The target was a response regulatory domain-containing protein from Bacteroidota.

Target sequence: MKKGKVILIVDDNLNFVDRMISLLEEEANISHTVVATDFEEAKIQLNLENPDVVLLDINLPGKNGIEILKHIREKNYQCEVIMITNHFDEYYRQQCFDLGAKHFIDKSNDFGKVPSIIRESAVAN

Starting nanobody sequence: QVQLQESGGGLVQAGGSLRLSCAASGSISSNDPMGWYRQAPGKQREFVAISGKVYTSIAGSVKGRFTISRDNAKNTVYLQMNSLEPEDTAVYYCNVVSGGQVYWGQGTQVTVSA

Structure prediction before any mutation:
């Protein structure tokens, strides 16, 4: 791999964001990580950074993470979306997969799996 | 409206150091991300470093050599560049994301001679 992956974290829980950044710091396959805390910031960062992988929380202030997922698909961004949430709602889970999310993981139980999911991502850099 | 002014660029020999500054005028929050990007002739703009509210991020290609810091009282972000190599030659741009918009400076040239 000639260049590491660009990761966008979309989450308003800054303690979670800090823990995720610390977890990802050791990954040689990551170029850098950027953060958005709401829908408008996510739109800016998607356009500015053209990320390879988006870690996306559903529960956001204002428009929720499903609206961001819709935006990603409507604008045809070529990124892999990993939904990360504290609450599994089977209806939302199926909706996210229908909208093209590749993974839907539990913040509390699956946090440690994120590095391996990113390493196995099919999105080319 | 926000305006950004970069300074500190110049010519330096390989192995040397430079410190870039970027001062924002206008209303920004200490939580508004400020970052550095660079563009070499004939290449695409690339990420260098960003300072956000609870995070910093540095491109892997310059990690260990470049450091970003911020003085919120002055609305100024700094890029300390050590162990400079000719491949670091580029125009360095500062930006800030504020109020739903991206603001860019005009850039400062860094040239690293062999």
């Amino acid at each position: 791999m000639k260049k590491g992956k660009v990761i966008l974290i979309v989450d308003d829980n800054l303690n979670f964001v800090d823990r995720m950044i610390s977890l990802l710091e050791e990954e040689a396959n990551i170029s850098h990580t950027v953060v958005a805390t709401d829908f408008e910031e996510a739109k800016i960062q998607l356009n500015l950074e053209n990320p390879d992988v988006v870690l996306l929380d559903i529960n956001l202030p204002g428009k929720n993470g499903i609206e961001i997922l819709k935006h990603i698909r409507e604008k045809n961004y070529q990124c892999e979306v990993i939904m990360i949430t504290n609450h599994f709602d089977e209806y939302y889970r199926q909706q996210c997969f229908d909208l093209g999310a590749k993974h839907f993981i539990d913040k509390s139980n699956d946090f440690g799996k994120v590095p391996s999911i990113i390493r196995e991502s099919a999105v080319a850099n | 409206q926000v305006q950004l002014q970069e300074s500190g660029g110049g010519l330096v020999q390989a192995g040397g150091s430079l410190r870039l500054s970027c001062a924002a005028s206008g209303s920004i929050s200490s939580n508004d991300p400020m970052g550095w990007y660079r563009q070499a002739p004939g290449k695409q703009r690339e990420f260098v470093a960003i300072s956000g509210k609870v995070y910093t991020s540095i491109a892997g290609s310059v990690k260990g050599r470049f450091t970003i810091s911020r003085d919120n009282a002055k609305n100024t972000v700094y890029l300390q560049m050590n162990s400079l190599e000719p491949e670091d030659t580029a125009v360095y741009y500062c930006n800030v994301v504020s109020g739903g918009q991206v603001y860019w400076g005009q850039g400062t040239q860094v040239t690293v001679s062999a």

All structures and binding effects described here were predicted by computation, and none was measured.

The first variant carried Val102→Leu in CDR3 of the nanobody (numbering is sequential along each chain). The original valine only grazed target Ile44. Predicted affinity was higher with the mutation, and the variant became the running best. Leu102 rested against both Ile44 and Leu48 of the target, and nanobody Tyr37 also gained contact with Leu48. These two nonpolar target residues lay one turn apart on a helix, and the extra carbon of leucine probably supplied the reach needed to cover both.

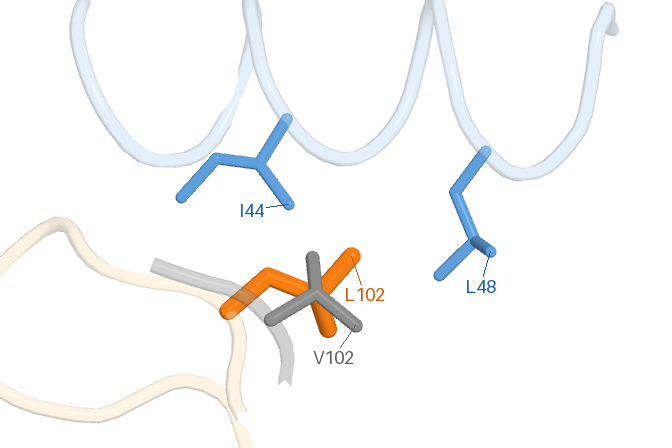
Val102→Leu beside target Ile44 and Leu48, with the old side chain in gray, the new one in orange and target residues in blue. Throughout, dashed lines are the polar contacts of just the one model drawn; the text counts only contacts that most of the models share.

Ser57→Gly removed the side chain of a CDR2 residue that formed a hydrogen bond with the backbone of target Thr33. This variant ranked lower than the running best. Gly57 kept no lasting contact with the target. Loss of the hydrogen bond was the likely cost, and the greater backbone freedom of glycine may have added to it.

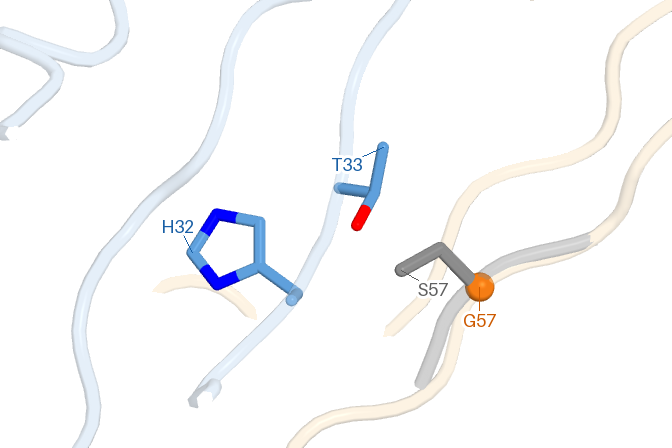
Ser57→Gly, shown with target His32 and Thr33.

At the same position, Ser57→Tyr exchanged the small residue bonded to target Thr33 for one with its hydroxyl on an aromatic ring. The mutation was computed to be strongly unfavorable, and serine stayed. The variant could not be placed reliably on the target, so its contacts were unknown. Tyrosine holds its hydroxyl much farther from the main chain than serine does, and the ring plausibly did not fit so near the target backbone.

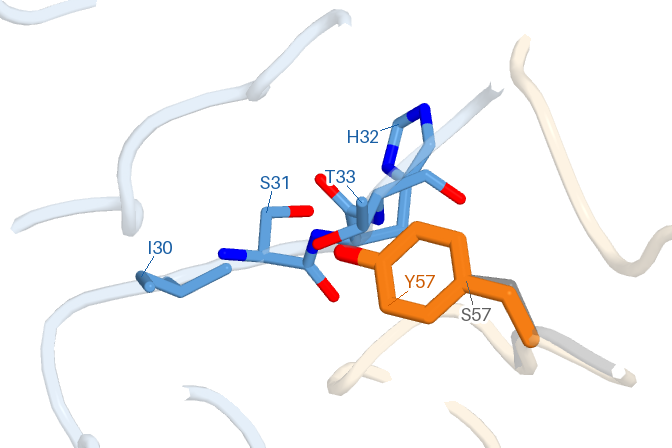
Ser57→Tyr, superimposed on the earlier design's pose, with target Ile30, Ser31, His32 and Thr33.

In CDR3, Gly100→Leu added a branched, nonpolar side chain where glycine had lightly brushed target Glu40 and Ile44. Predicted affinity was far lower, and the running best was unchanged. Leu100 lay against Glu40, while nanobody Leu102 lost its contact with Ile44. The added bulk may have shifted the loop, trading a well-matched hydrophobic contact for a poor pairing of leucine with a charged residue.

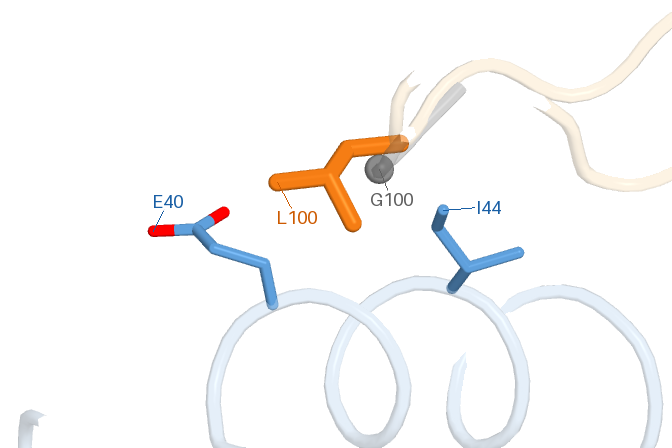
Gly100→Leu next to target Glu40 and Ile44.

Ser30→Ile altered a nanobody CDR1 residue that had no persistent contact with the target. The variant ranked about level with the running best and was not carried forward. The isoleucine did not engage the target either. A larger hydrophobic side chain presumably offered nothing where there was no partner surface to bury it against.

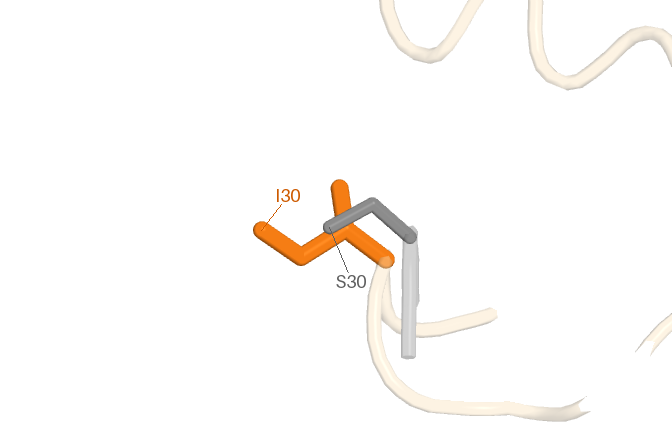
Ser30→Ile in the nanobody, with no target residue near enough to be drawn.

Gly100→Asp placed a short, acidic side chain at the CDR3 position where glycine skimmed target Glu40 and Ile44. Predicted affinity was essentially unchanged, and glycine was retained. Asp100 touched Glu40, bringing two negative charges close together. That this was tolerated when leucine was not suggested that size mattered more here than charge, perhaps because solvent screened the repulsion. It also showed that the position did not strictly require glycine.

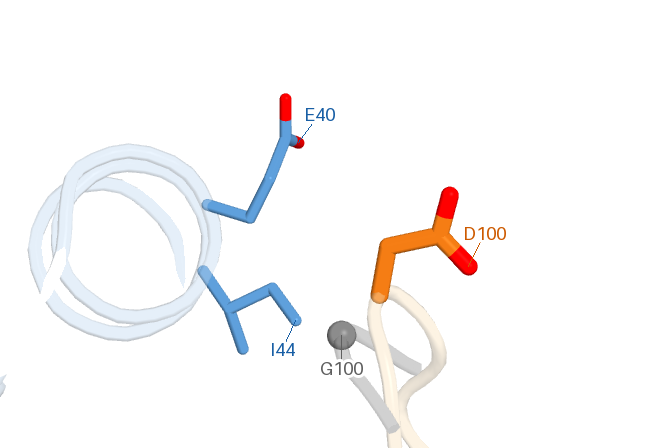
Gly100→Asp, shown with target Glu40 and Ile44.

Leu102→Phe put an aromatic ring in place of the CDR3 leucine that spanned target Ile44 and Leu48. The mutation was predicted to destabilize the complex greatly, so leucine remained. No dependable binding geometry emerged from which to read new contacts. Taken together, valine, leucine and phenylalanine suggested a preferred size and shape at this site, with valine a little short and the rigid ring too bulky.

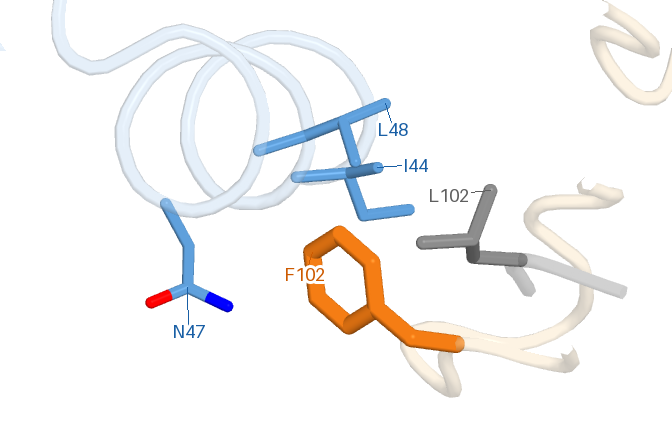
Leu102→Phe near target Ile44, Asn47 and Leu48.

Val97→Ile lengthened by one carbon a CDR3 side chain that sat against target Ile44. This variant ranked higher and became the running best, now carrying both Ile97 and Leu102. Ile97 preserved the contact with Ile44 and also reached target Gln45. Isoleucine shares valine's branching at the β-carbon, so it probably covered more of the target helix without disturbing the nanobody backbone.

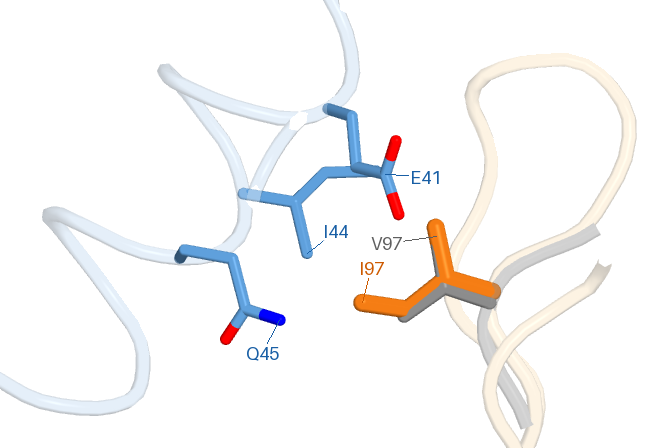
Val97→Ile alongside target Glu41, Ile44 and Gln45.

In CDR2, Tyr55→Asp substituted a small, charged residue for an aromatic one that lay against target Ile21 and Val35. The variant ranked far lower and was set aside. Its position on the target was too uncertain for contacts to be assigned. Aspartate probably could not replace the broad nonpolar face of the ring, and burying a carboxylate against hydrophobic residues would have carried a high cost in lost hydration.

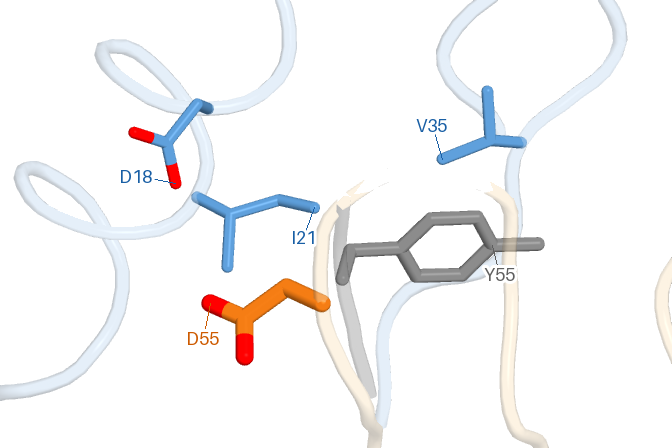
Tyr55→Asp, overlaid on the earlier design's pose, with target Asp18, Ile21 and Val35.

Ile97→Tyr introduced a phenol ring at the CDR3 position that contacted target Ile44 and Gln45. Predicted affinity was much lower, and isoleucine was kept. Tyr97 touched target Glu41 and Ile44 and formed a hydrogen bond with the Glu41 backbone. However, the Gln45 contact disappeared, and nanobody Leu102 lost its hold on target Leu48. The ring seemed to be accommodated at the expense of neighboring packing, a loss that the new hydrogen bond did not repay.

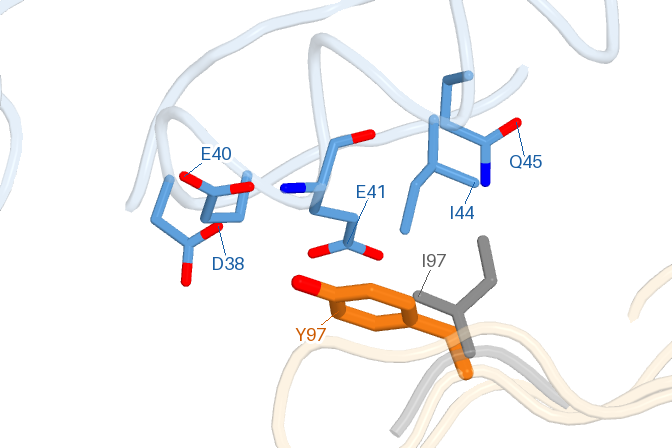
Ile97→Tyr among target Asp38, Glu40, Glu41, Ile44 and Gln45.

Gly100→Leu was then made in the design containing Ile97, where the glycine still made only glancing contact with target Glu40 and Ile44. The mutation was computed to be unfavorable and was not retained. Leu100 again leaned on Glu40, and nanobody Arg45 gained a hydrogen bond to the backbone of target Leu48. This time Leu102 kept its contacts, so their disruption could not be the whole reason that leucine fared poorly. The contacts alone did not explain the result.

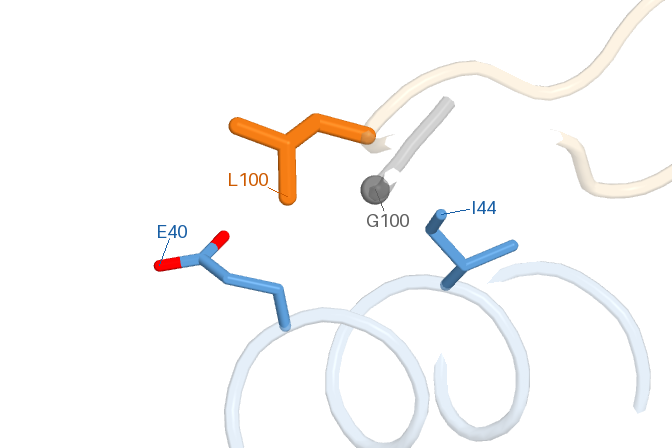
Gly100→Leu with neighboring target residues Glu40 and Ile44.

Gly100→Arg gave the same position, at the fringe of target Glu40 and Ile44, a long and positively charged side chain. The variant ranked lower, leaving the running best as it was. Arg100 formed a salt bridge with target Asp38 and lay along Glu40, contacts that looked helpful in isolation. Exposed salt bridges often contribute little, however, because both charges must give up water and mobility. Across leucine, aspartate and arginine, the most consistent inference was that this part of the loop accepted only small residues.

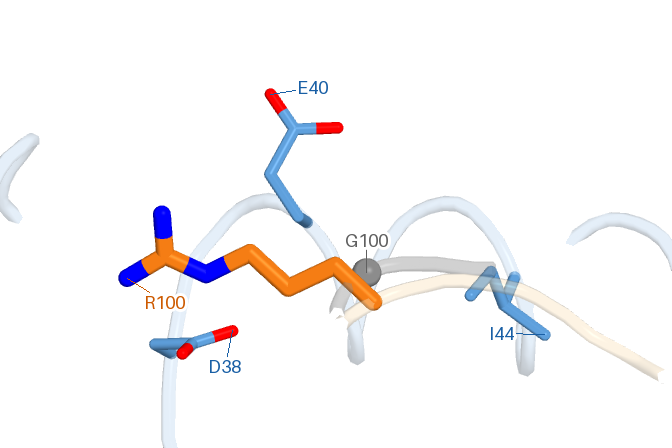
Gly100→Arg beside target Asp38, Glu40 and Ile44.

Ser57→Arg placed the same basic side chain at the CDR2 position that was hydrogen-bonded to the backbone of target Thr33. It was predicted to destabilize the complex severely and was dropped. Arg57 made a salt bridge with target Glu25, but the bond to Thr33 was lost, as was a main-chain hydrogen bond between nanobody Gly60 and target Ser31. Serine therefore appeared to suit this site because it could form a hydrogen bond through its side chain, unlike glycine, while letting the two backbones approach closely, unlike tyrosine or arginine.

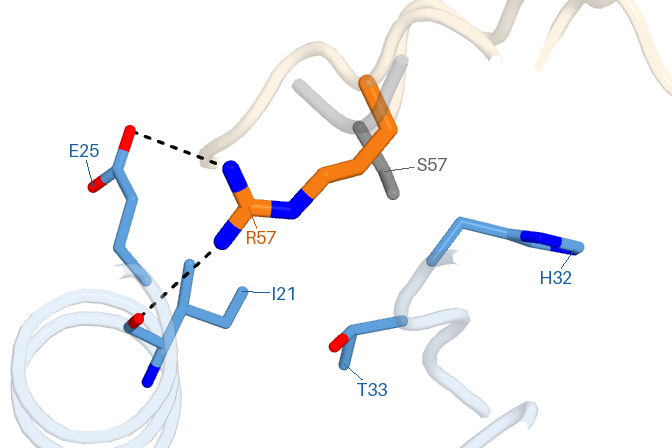
Ser57→Arg, shown with target Ile21, Glu25, His32 and Thr33.

Leu102→Phe was tested with Ile97 now present, replacing the leucine that contacted target Ile44 and Leu48. Predicted affinity was far below that of the running best, and Leu102 stayed. Once more, the nanobody could not be positioned with confidence. The nearby mutation had apparently done nothing to make room for an aromatic ring.

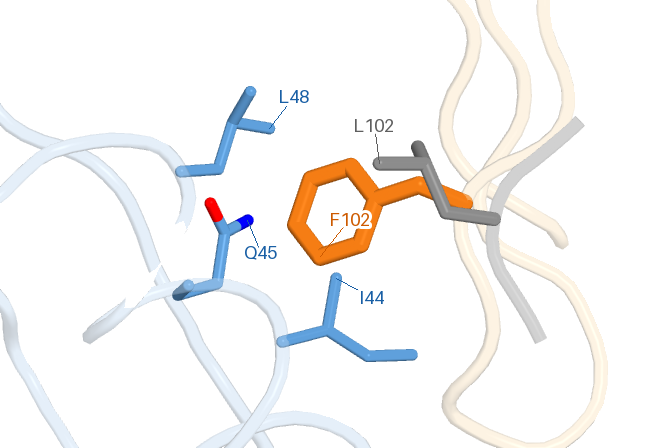
Leu102→Phe, superimposed on the earlier design's pose, with target Ile44, Gln45 and Leu48.

Thr56→Lys changed a CDR2 residue that lay between nanobody Tyr55 and Ser57 but had no stable target contact of its own. The mutation was computed to be favorable, and it joined Ile97 and Leu102 in the running best. Lys56 made only slight contact with target Asp18, Ile21 and Glu25. Elsewhere, nanobody Phe47 gained packing against target Val34, and nanobody Ile50 against Val34 and Val35. Attraction between the lysine and the two acidic residues may have helped seat the nanobody against the target strand, so the predicted benefit could have been largely indirect.

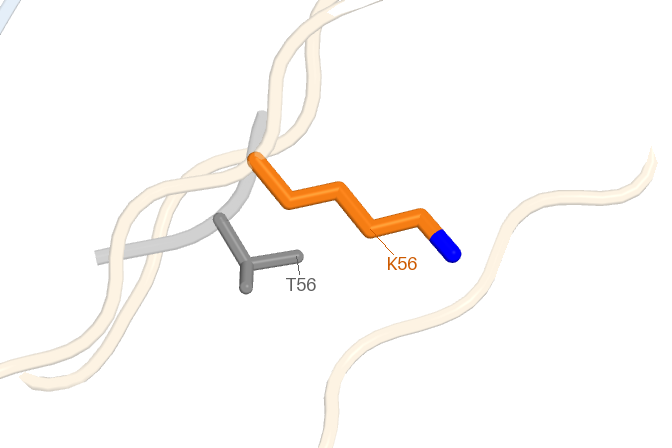
Thr56→Lys in the nanobody, with no target residue close enough to appear.

Lys53→Trp replaced a flexible, charged CDR2 residue, which in the running best only just reached target Leu14, with a large aromatic one. The variant ranked much lower and was not kept. Trp53 did settle against Leu14, but nanobody Pro33 lost contact with target Glu41, and nanobody Phe47 and Ile50 both lost contact with target Val34. The indole probably shifted the nanobody on the target, gaining local packing while loosening other parts of the interface.

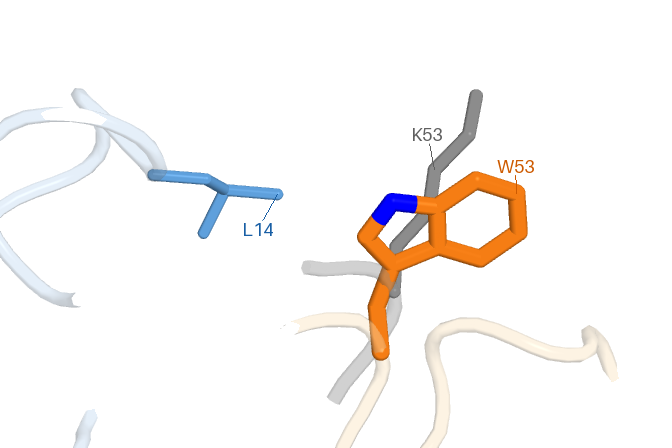
Lys53→Trp next to target Leu14.

The best design overall combined Thr56→Lys, Val97→Ile and Val102→Leu. It ranked far higher than the starting nanobody, and its interface was predicted with confidence.

Final nanobody sequence: QVQLQESGGGLVQAGGSLRLSCAASGSISSNDPMGWYRQAPGKQREFVAISGKVYKSIAGSVKGRFTISRDNAKNTVYLQMNSLEPEDTAVYYCNVISGGQLYWGQGTQVTVSA

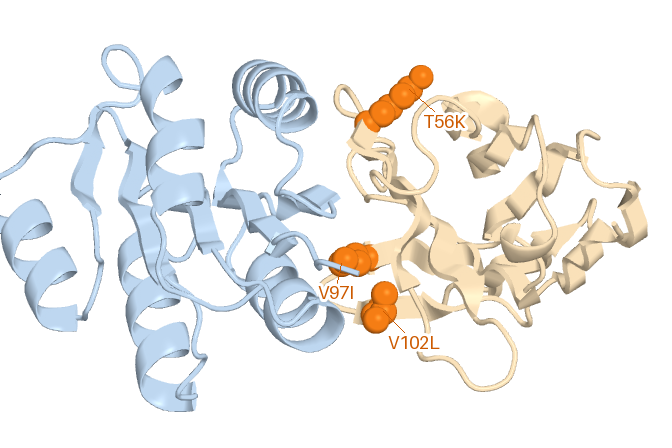
The whole final complex, with the target in pale blue, the nanobody in pale orange and the side chains that differ from the start as orange spheres.

Against this target, the predictions favored medium-sized aliphatic side chains facing the helix that bore Ile44, Gln45 and Leu48. Isoleucine at nanobody position 97 and leucine at 102 served best among the residues tried, supported by framework Tyr37 and Trp104 against target Leu48. In CDR2, the predictions favored the aromatic Tyr55, which in the final design covered target Leu14, Val17, Asp18, Ile21 and Val35. They also favored the small, polar Ser57, which together with nanobody Gly60 formed hydrogen bonds to the target backbone, and lysine at position 56, near target Asp18 and Glu25.

The mutations to avoid, by the same predictions, were those that stripped away the ring at nanobody position 55 or the hydroxyl at 57, added an aromatic ring at 53, 57, 97 or 102, or put a large side chain at 57 or 100, even one able to form a salt bridge. Predicted affinity rose with modest changes that extended the interface while leaving its existing packing and backbone hydrogen bonds intact.